Biochemist: This site on archaeal elongation factor 1-beta mixes exposed hydrophobic side chains with many carboxylates. How does a binder cover the greasy parts without burying a charge that has no partner?

The target sequence is MGEVIVTIKILPEDSAININQLKERVNSKLDKICKVAKMEVQEIAFGLKAVKAQVIIPDAEGEIDKVESSITGIEGVGQVDTEDMSLL

The starting design, a 94-residue minibinder, is SIEALRARIRELMRELREILRQLDEVLAGFSSREAQHFRIGASPAKQHLYILHIGLKAIGSEEALREQIRRLEDYIAMARRVLEEARRWRRRKQ

Predicted complex (target, then binder):
């Protein structure tokens, strides 16, 4: 069973959310459930920023759904989008 | 006018939201891997919709609003293509 590297963009629920605090909440959650290869803050538009995460998970049914669900439950997360998924 | 342009943008946002809702309905019957393929294809449109949902009222120039109309039209076309591809895939599985 191989692994995939997944690029996920995490958008805050509004522009008042402290993006660095959101990033730390996301990092803390993801560290418990998968390998985090990279995490950074990205400028988007209208002063809005997002967290961009790259994670490594098993290439198996349901694994990405678990990760997305875990992120969606974090305080301050408004939207979770998977942008890319590549075999390692 | 600025308000007319904002009204047009909200109309396009509703259209895009409906296309994405229809896509989610089709994908509900797919395996996780299949669904993710189509979700990745639609993700730029979904992201842009969310960004405008938060930021539309902060856009104060007609030039900027007209640019958003053009971008929304492009994202609507993209989302429609993804929806059609997903529907075609569903038909193949039946």

Structural biologist: It lays its second helix across the target's strands and neighbouring loops, from the acidic D59, E61 and D65, past the strand running from G78 to M85, to the hydrophobic L11, I44, F46 and L48. All structures and binding changes here are predictions, with nothing measured. Each variant is compared with the template, the best design so far.

Biochemist: What do the binder edits I54Y and G55F do?

Structural biologist: Computed binding goes down sharply. Both sit in helix 2. Y54 trades isoleucine's contact with target L48 for a hydrogen bond to the E13 backbone, while F55 lies against target F46 and L48. Binder K46, Q47 and Y50 each lose a contact along the strand, so the added bulk may displace the helix.

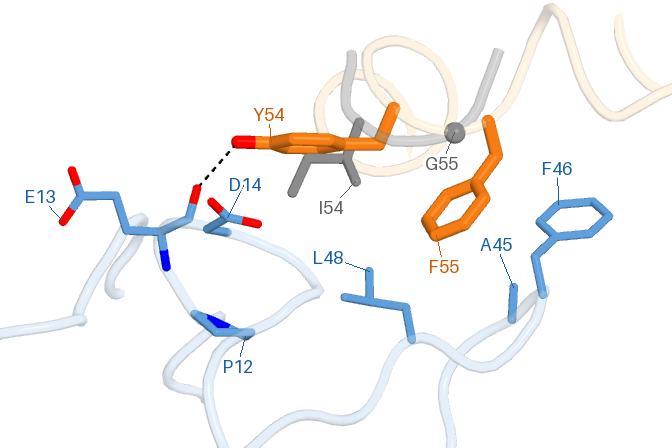
I54Y and G55F near target E13, F46 and L48, with old side chains gray, new ones orange and target residues blue. In every panel, a dashed line is a polar contact in that particular model; the text follows the consensus of the predictions, so the two can differ.

Biochemist: And R33A with I40V?

Structural biologist: The pair ranks far lower. Alanine gives up the salt bridge to target D59 and only grazes E61. Isoleucine spans target T82 through M85, whereas the shorter valine reaches just T82. Either loss could matter.

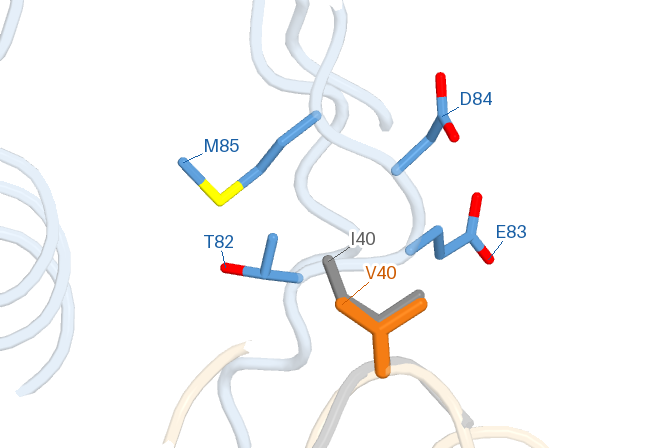
I40V beside target T82, E83, D84 and M85.

Biochemist: How about Q36M and L52D?

Structural biologist: Computed binding is essentially unchanged, so the template stays. Methionine keeps glutamine's contacts with target I64, T82 and M85 but cannot replace its hydrogen bond to E68. D52 lets go of target F46, and binder K46 and Y50 lose some packing. New salt bridges from binder R39 to target D65 and E68 may compensate.

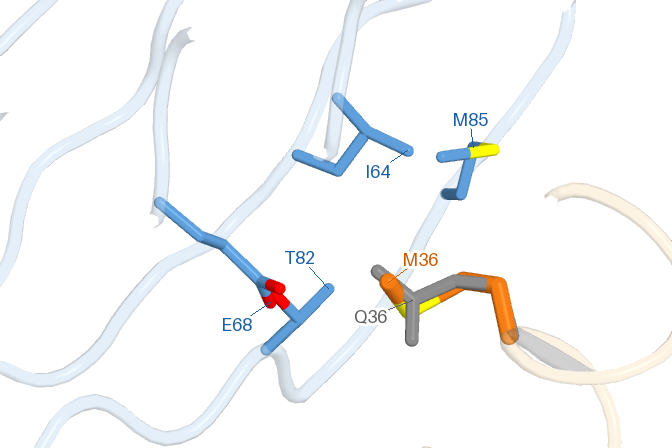
Q36M among target I64, E68, T82 and M85.

Biochemist: What about Y50I, with Q68Y in the binder's third helix?

Structural biologist: They are predicted to weaken binding greatly. I50 still touches target L11 and Q79, but loses G78 and the hydrogen bond to the P12 backbone. Y68 settles against target F46 as binder L52 leaves it, and binder K46 loses its hold on Q79. New hydrogen bonds to target E61 and D81 apparently cannot make up the difference.

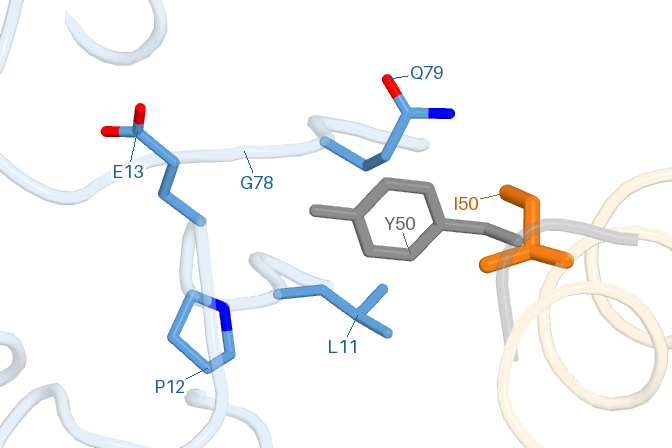
Y50I near target L11, P12, G78 and Q79.

Biochemist: Suppose R33N, Q36R and I40S come together?

Structural biologist: That variant ranks much lower, and its placement is too uncertain to read contacts from. The edits remove the arginine that pairs with target D59, the glutamine that bonds to E68 and the isoleucine that covers the strand, so several supports may go at once.

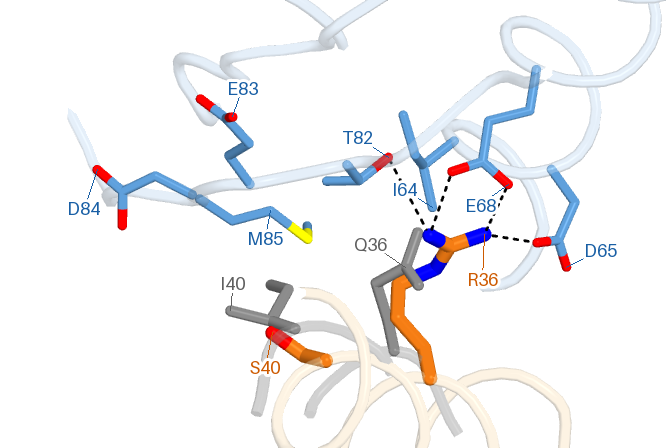
Q36R and I40S with target I64, E68 and T82 through M85.

Biochemist: What happens with R33F and L52Y?

Structural biologist: Computed binding goes down. F33 rests on target D59, A60, E61 and M85, but a ring cannot form arginine's salt bridge, and covering carboxylates with it is probably costly. Y52 also loses leucine's contact with target F46.

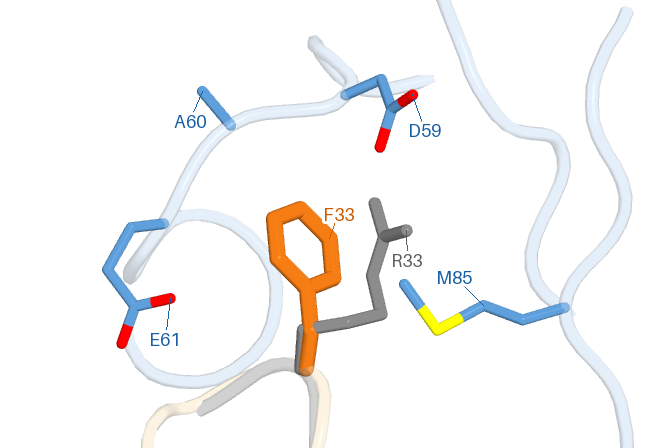
R33F beside target D59, A60, E61 and M85.

Biochemist: And Y50W, I54K and Q68E?

Structural biologist: This combination ranks lower. Tryptophan keeps the hydrogen bond to target P12 and reaches I44 and L48, though it leaves G78. K54 stays on L48 and bonds to the E13 backbone. Binder E68 and L52 have no lasting contact with target F46. Uncovering that ring might hurt, but the contacts give no clear explanation.

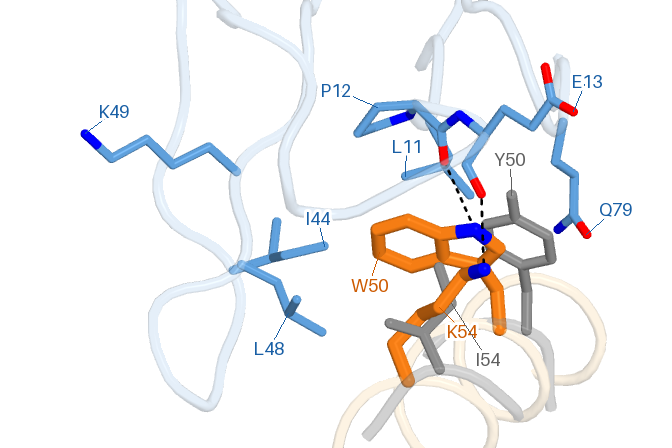
Y50W and I54K near target L11, P12, E13, I44 and L48.

Biochemist: How do K46E, Y50F and L52F fare?

Structural biologist: Computed binding drops steeply, and no reliable arrangement emerges. In the template, binder K46 pairs with target D81, which glutamate would be expected to repel. Phenylalanine at 50 lacks the hydroxyl for bonding to the target's P12 backbone. Both are plausible causes, and the effect of F52 cannot be separated.

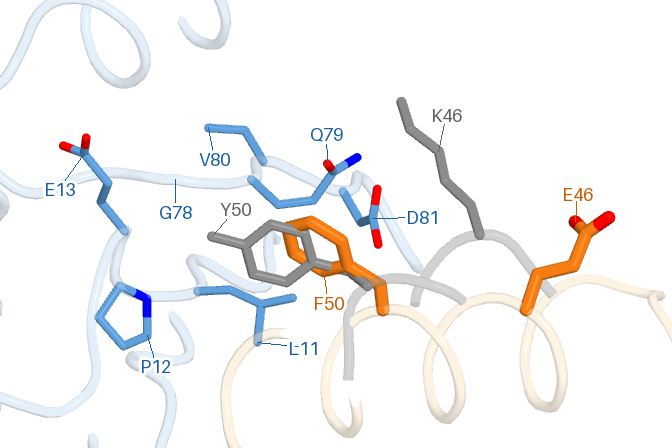
Y50F and K46E with target L11, P12, Q79 and D81.

Biochemist: What of S32I with G55F?

Structural biologist: The prediction is much weaker binding, with no trustworthy docking. Binder S32 hydrogen-bonds to target D65 and nestles against E61, and isoleucine is bulkier and has no hydroxyl. F55 now features in two large declines, though never alone.

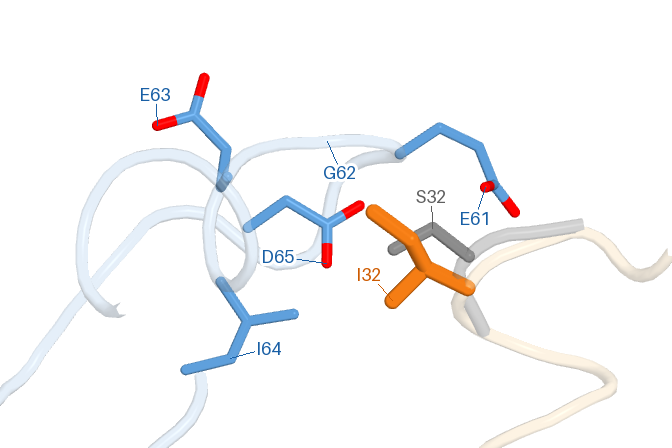
S32I near target E61 and D65, with the variant laid onto the earlier design's pose.

Biochemist: And R6K with K46R?

Structural biologist: Computed binding goes up, and both edits enter the template. Position 6, in helix 1, makes no persistent target contact either way. R46 keeps lysine's packing and backbone hydrogen bond with target Q79 and its salt bridge to D81. Guanidinium may suit that carboxylate better, but the unchanged contacts do not explain the gain.

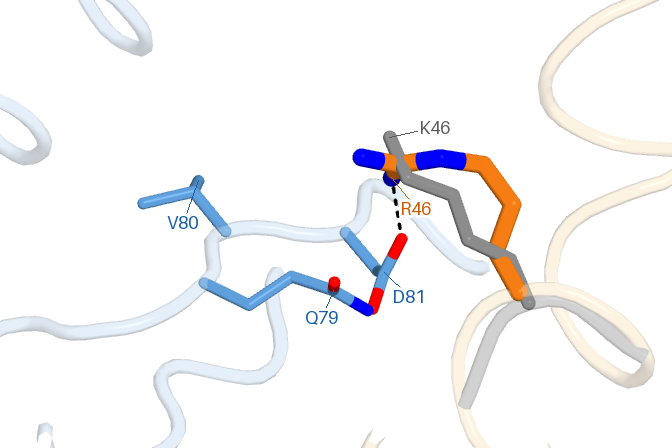
K46R beside target Q79, V80 and D81.

Biochemist: What do S32Y, R33N and L52W give?

Structural biologist: They rank far below the template, and the binder's position is unresolved. Tyrosine may be too large for serine's place by target E61 and D65, and asparagine cannot make the salt bridge to D59. W52 adds bulk near target F46, with unknown effect.

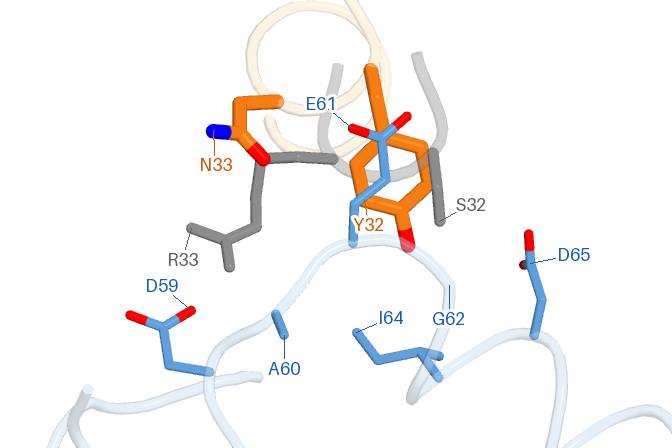
S32Y and R33N near target D59, E61 and D65.

Biochemist: And R46Y with Q47N?

Structural biologist: A large weakening of binding is predicted. Y46 retains the backbone hydrogen bond to target Q79 but loses the packing there and the D81 salt bridge. Glutamine at 47 bonds to target K9 and E83, while asparagine, one carbon shorter, merely brushes the strands. Binder Q68 gains contact with target F46, apparently too little to compensate.

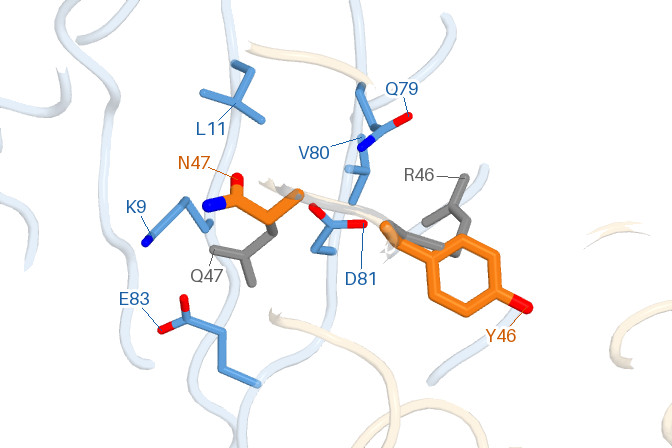
Q47N and R46Y with target K9, Q79, D81 and E83.

Biochemist: What about S43A, H53K and G55A?

Structural biologist: This variant ranks higher and becomes the template. A43, like serine, only skims target D81 and T82, and position 53 stays off the interface. A55 sets a methyl against target F46, which binder Q68 now also meets as L52 withdraws. Alanine favors helices more than glycine or serine does, which may help, though no edit is isolated.

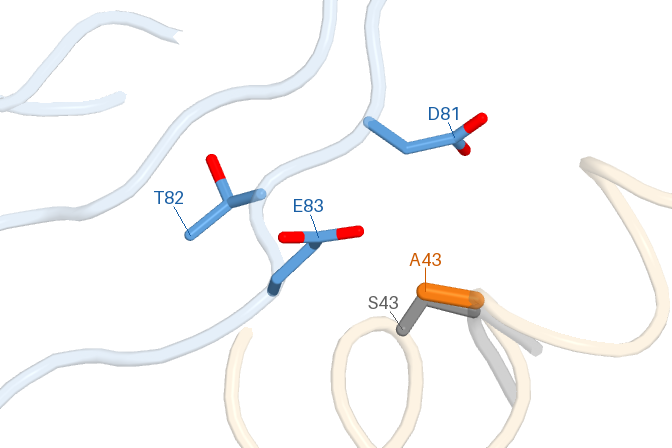
S43A near target D81, T82 and E83.

Biochemist: How do Q36E and L52E turn out?

Structural biologist: They are predicted to weaken binding. E36 still touches target I64 and bonds to T82, but loses the hydrogen bond to E68 and brings negative charge close to both D65 and E68. E52 makes no stable contact, and binder Q68 leaves target F46. Since aspartate at 52 appears in a neutral variant, repulsion at 36 seems the likelier cause.

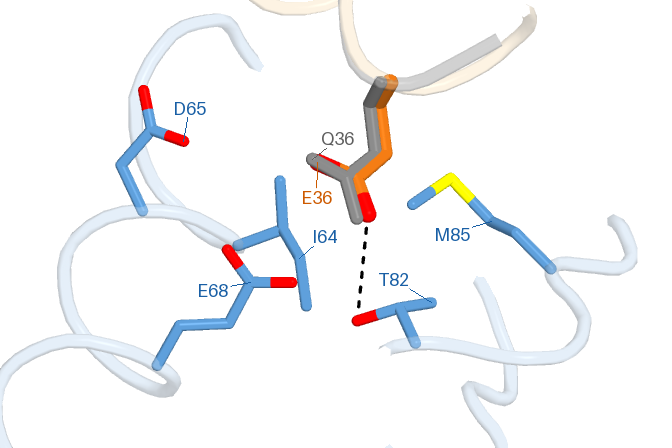
Q36E among target I64, D65, E68 and T82.

Biochemist: And Y50H with A64T?

Structural biologist: Computed binding rises, so both are carried forward. Histidine preserves tyrosine's contacts with target L11, G78 and Q79 and its bond to the P12 backbone, though not one to E13. Binder T64, in helix 3, reaches target F46, which alanine does not. Binder Q36 also gains target M85, R39 pairs with D65 and A43 meets D81, suggesting a better seated helix.

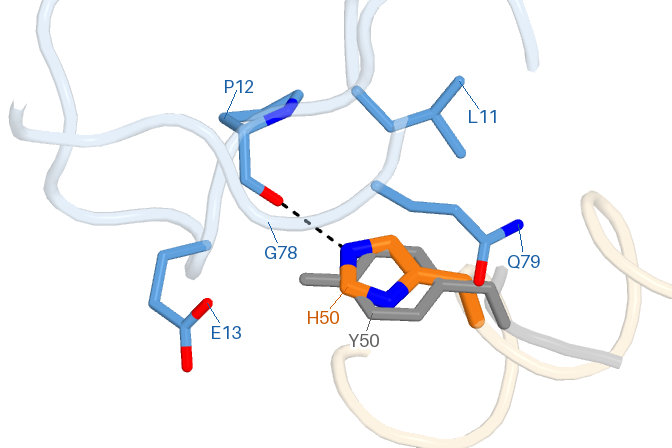
Y50H beside target L11, P12, G78 and Q79.

Biochemist: What do S31V, I40L and Q47R do?

Structural biologist: Computed binding falls a long way. V31, in the loop before helix 2, presses on target E61, G62 and D65, while binder S32 loses its hold on E61 and D65. L40 keeps target T82 and E83 but misses D84. R47 forms salt bridges with target D81 and E83, yet sits close to the positive K9. Displacement of the serine and charge repulsion may outweigh the new pairs.

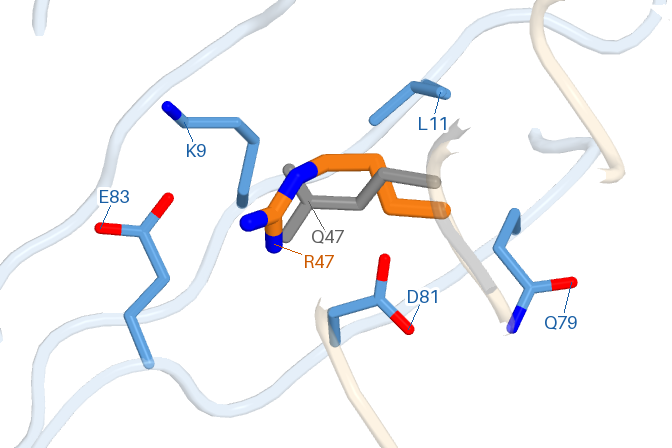
Q47R among target K9, L11, D81 and E83.

Biochemist: Which design comes out best overall?

Structural biologist: The one carrying R6K, S43A, K46R, Y50H, H53K, G55A and A64T. It ranks far higher than the start, with a confidently predicted interface.

Its sequence is SIEALKARIRELMRELREILRQLDEVLAGFSSREAQHFRIGAAPARQHLHILKIALKAIGSEETLREQIRRLEDYIAMARRVLEEARRWRRRKQ

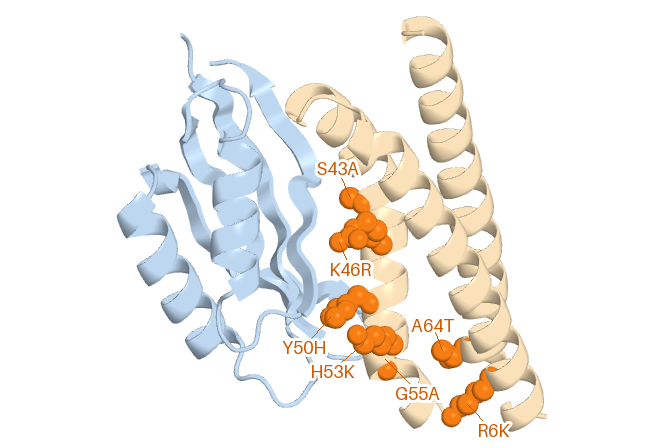
The whole final complex, with the target pale blue, the binder pale orange and side chains that differ from the start as orange spheres.

Biochemist: So what does this target want from a binder?

Structural biologist: The edits come in groups, so single-position preferences are inferences. At the acidic end, the predictions favor a small hydrogen-bonding serine at binder 32, arginines at 33 and 39 for target D59 and D65, and an uncharged residue at 36 against I64. Along the strand, they favor isoleucine at 40, arginine at 46 for target D81, and glutamine at 47 for E83.

Binder 50 appears to need a ring that lies on target L11 and donates a hydrogen bond to the P12 backbone, as histidine and tyrosine do; tryptophan does too, but its variant ranks lower. The hydrophobic patch around target F46 and L48 is covered by binder I51, I54, I59, the compact A55 and T64, and Q68, while position 52 seems less important.

The predictions argue against bulk at binder 32 and 55, loss of the positive charges at 33 and 46, negative charge at 36, and arginine beside target K9. They favor modest additions that leave the existing polar contacts in place.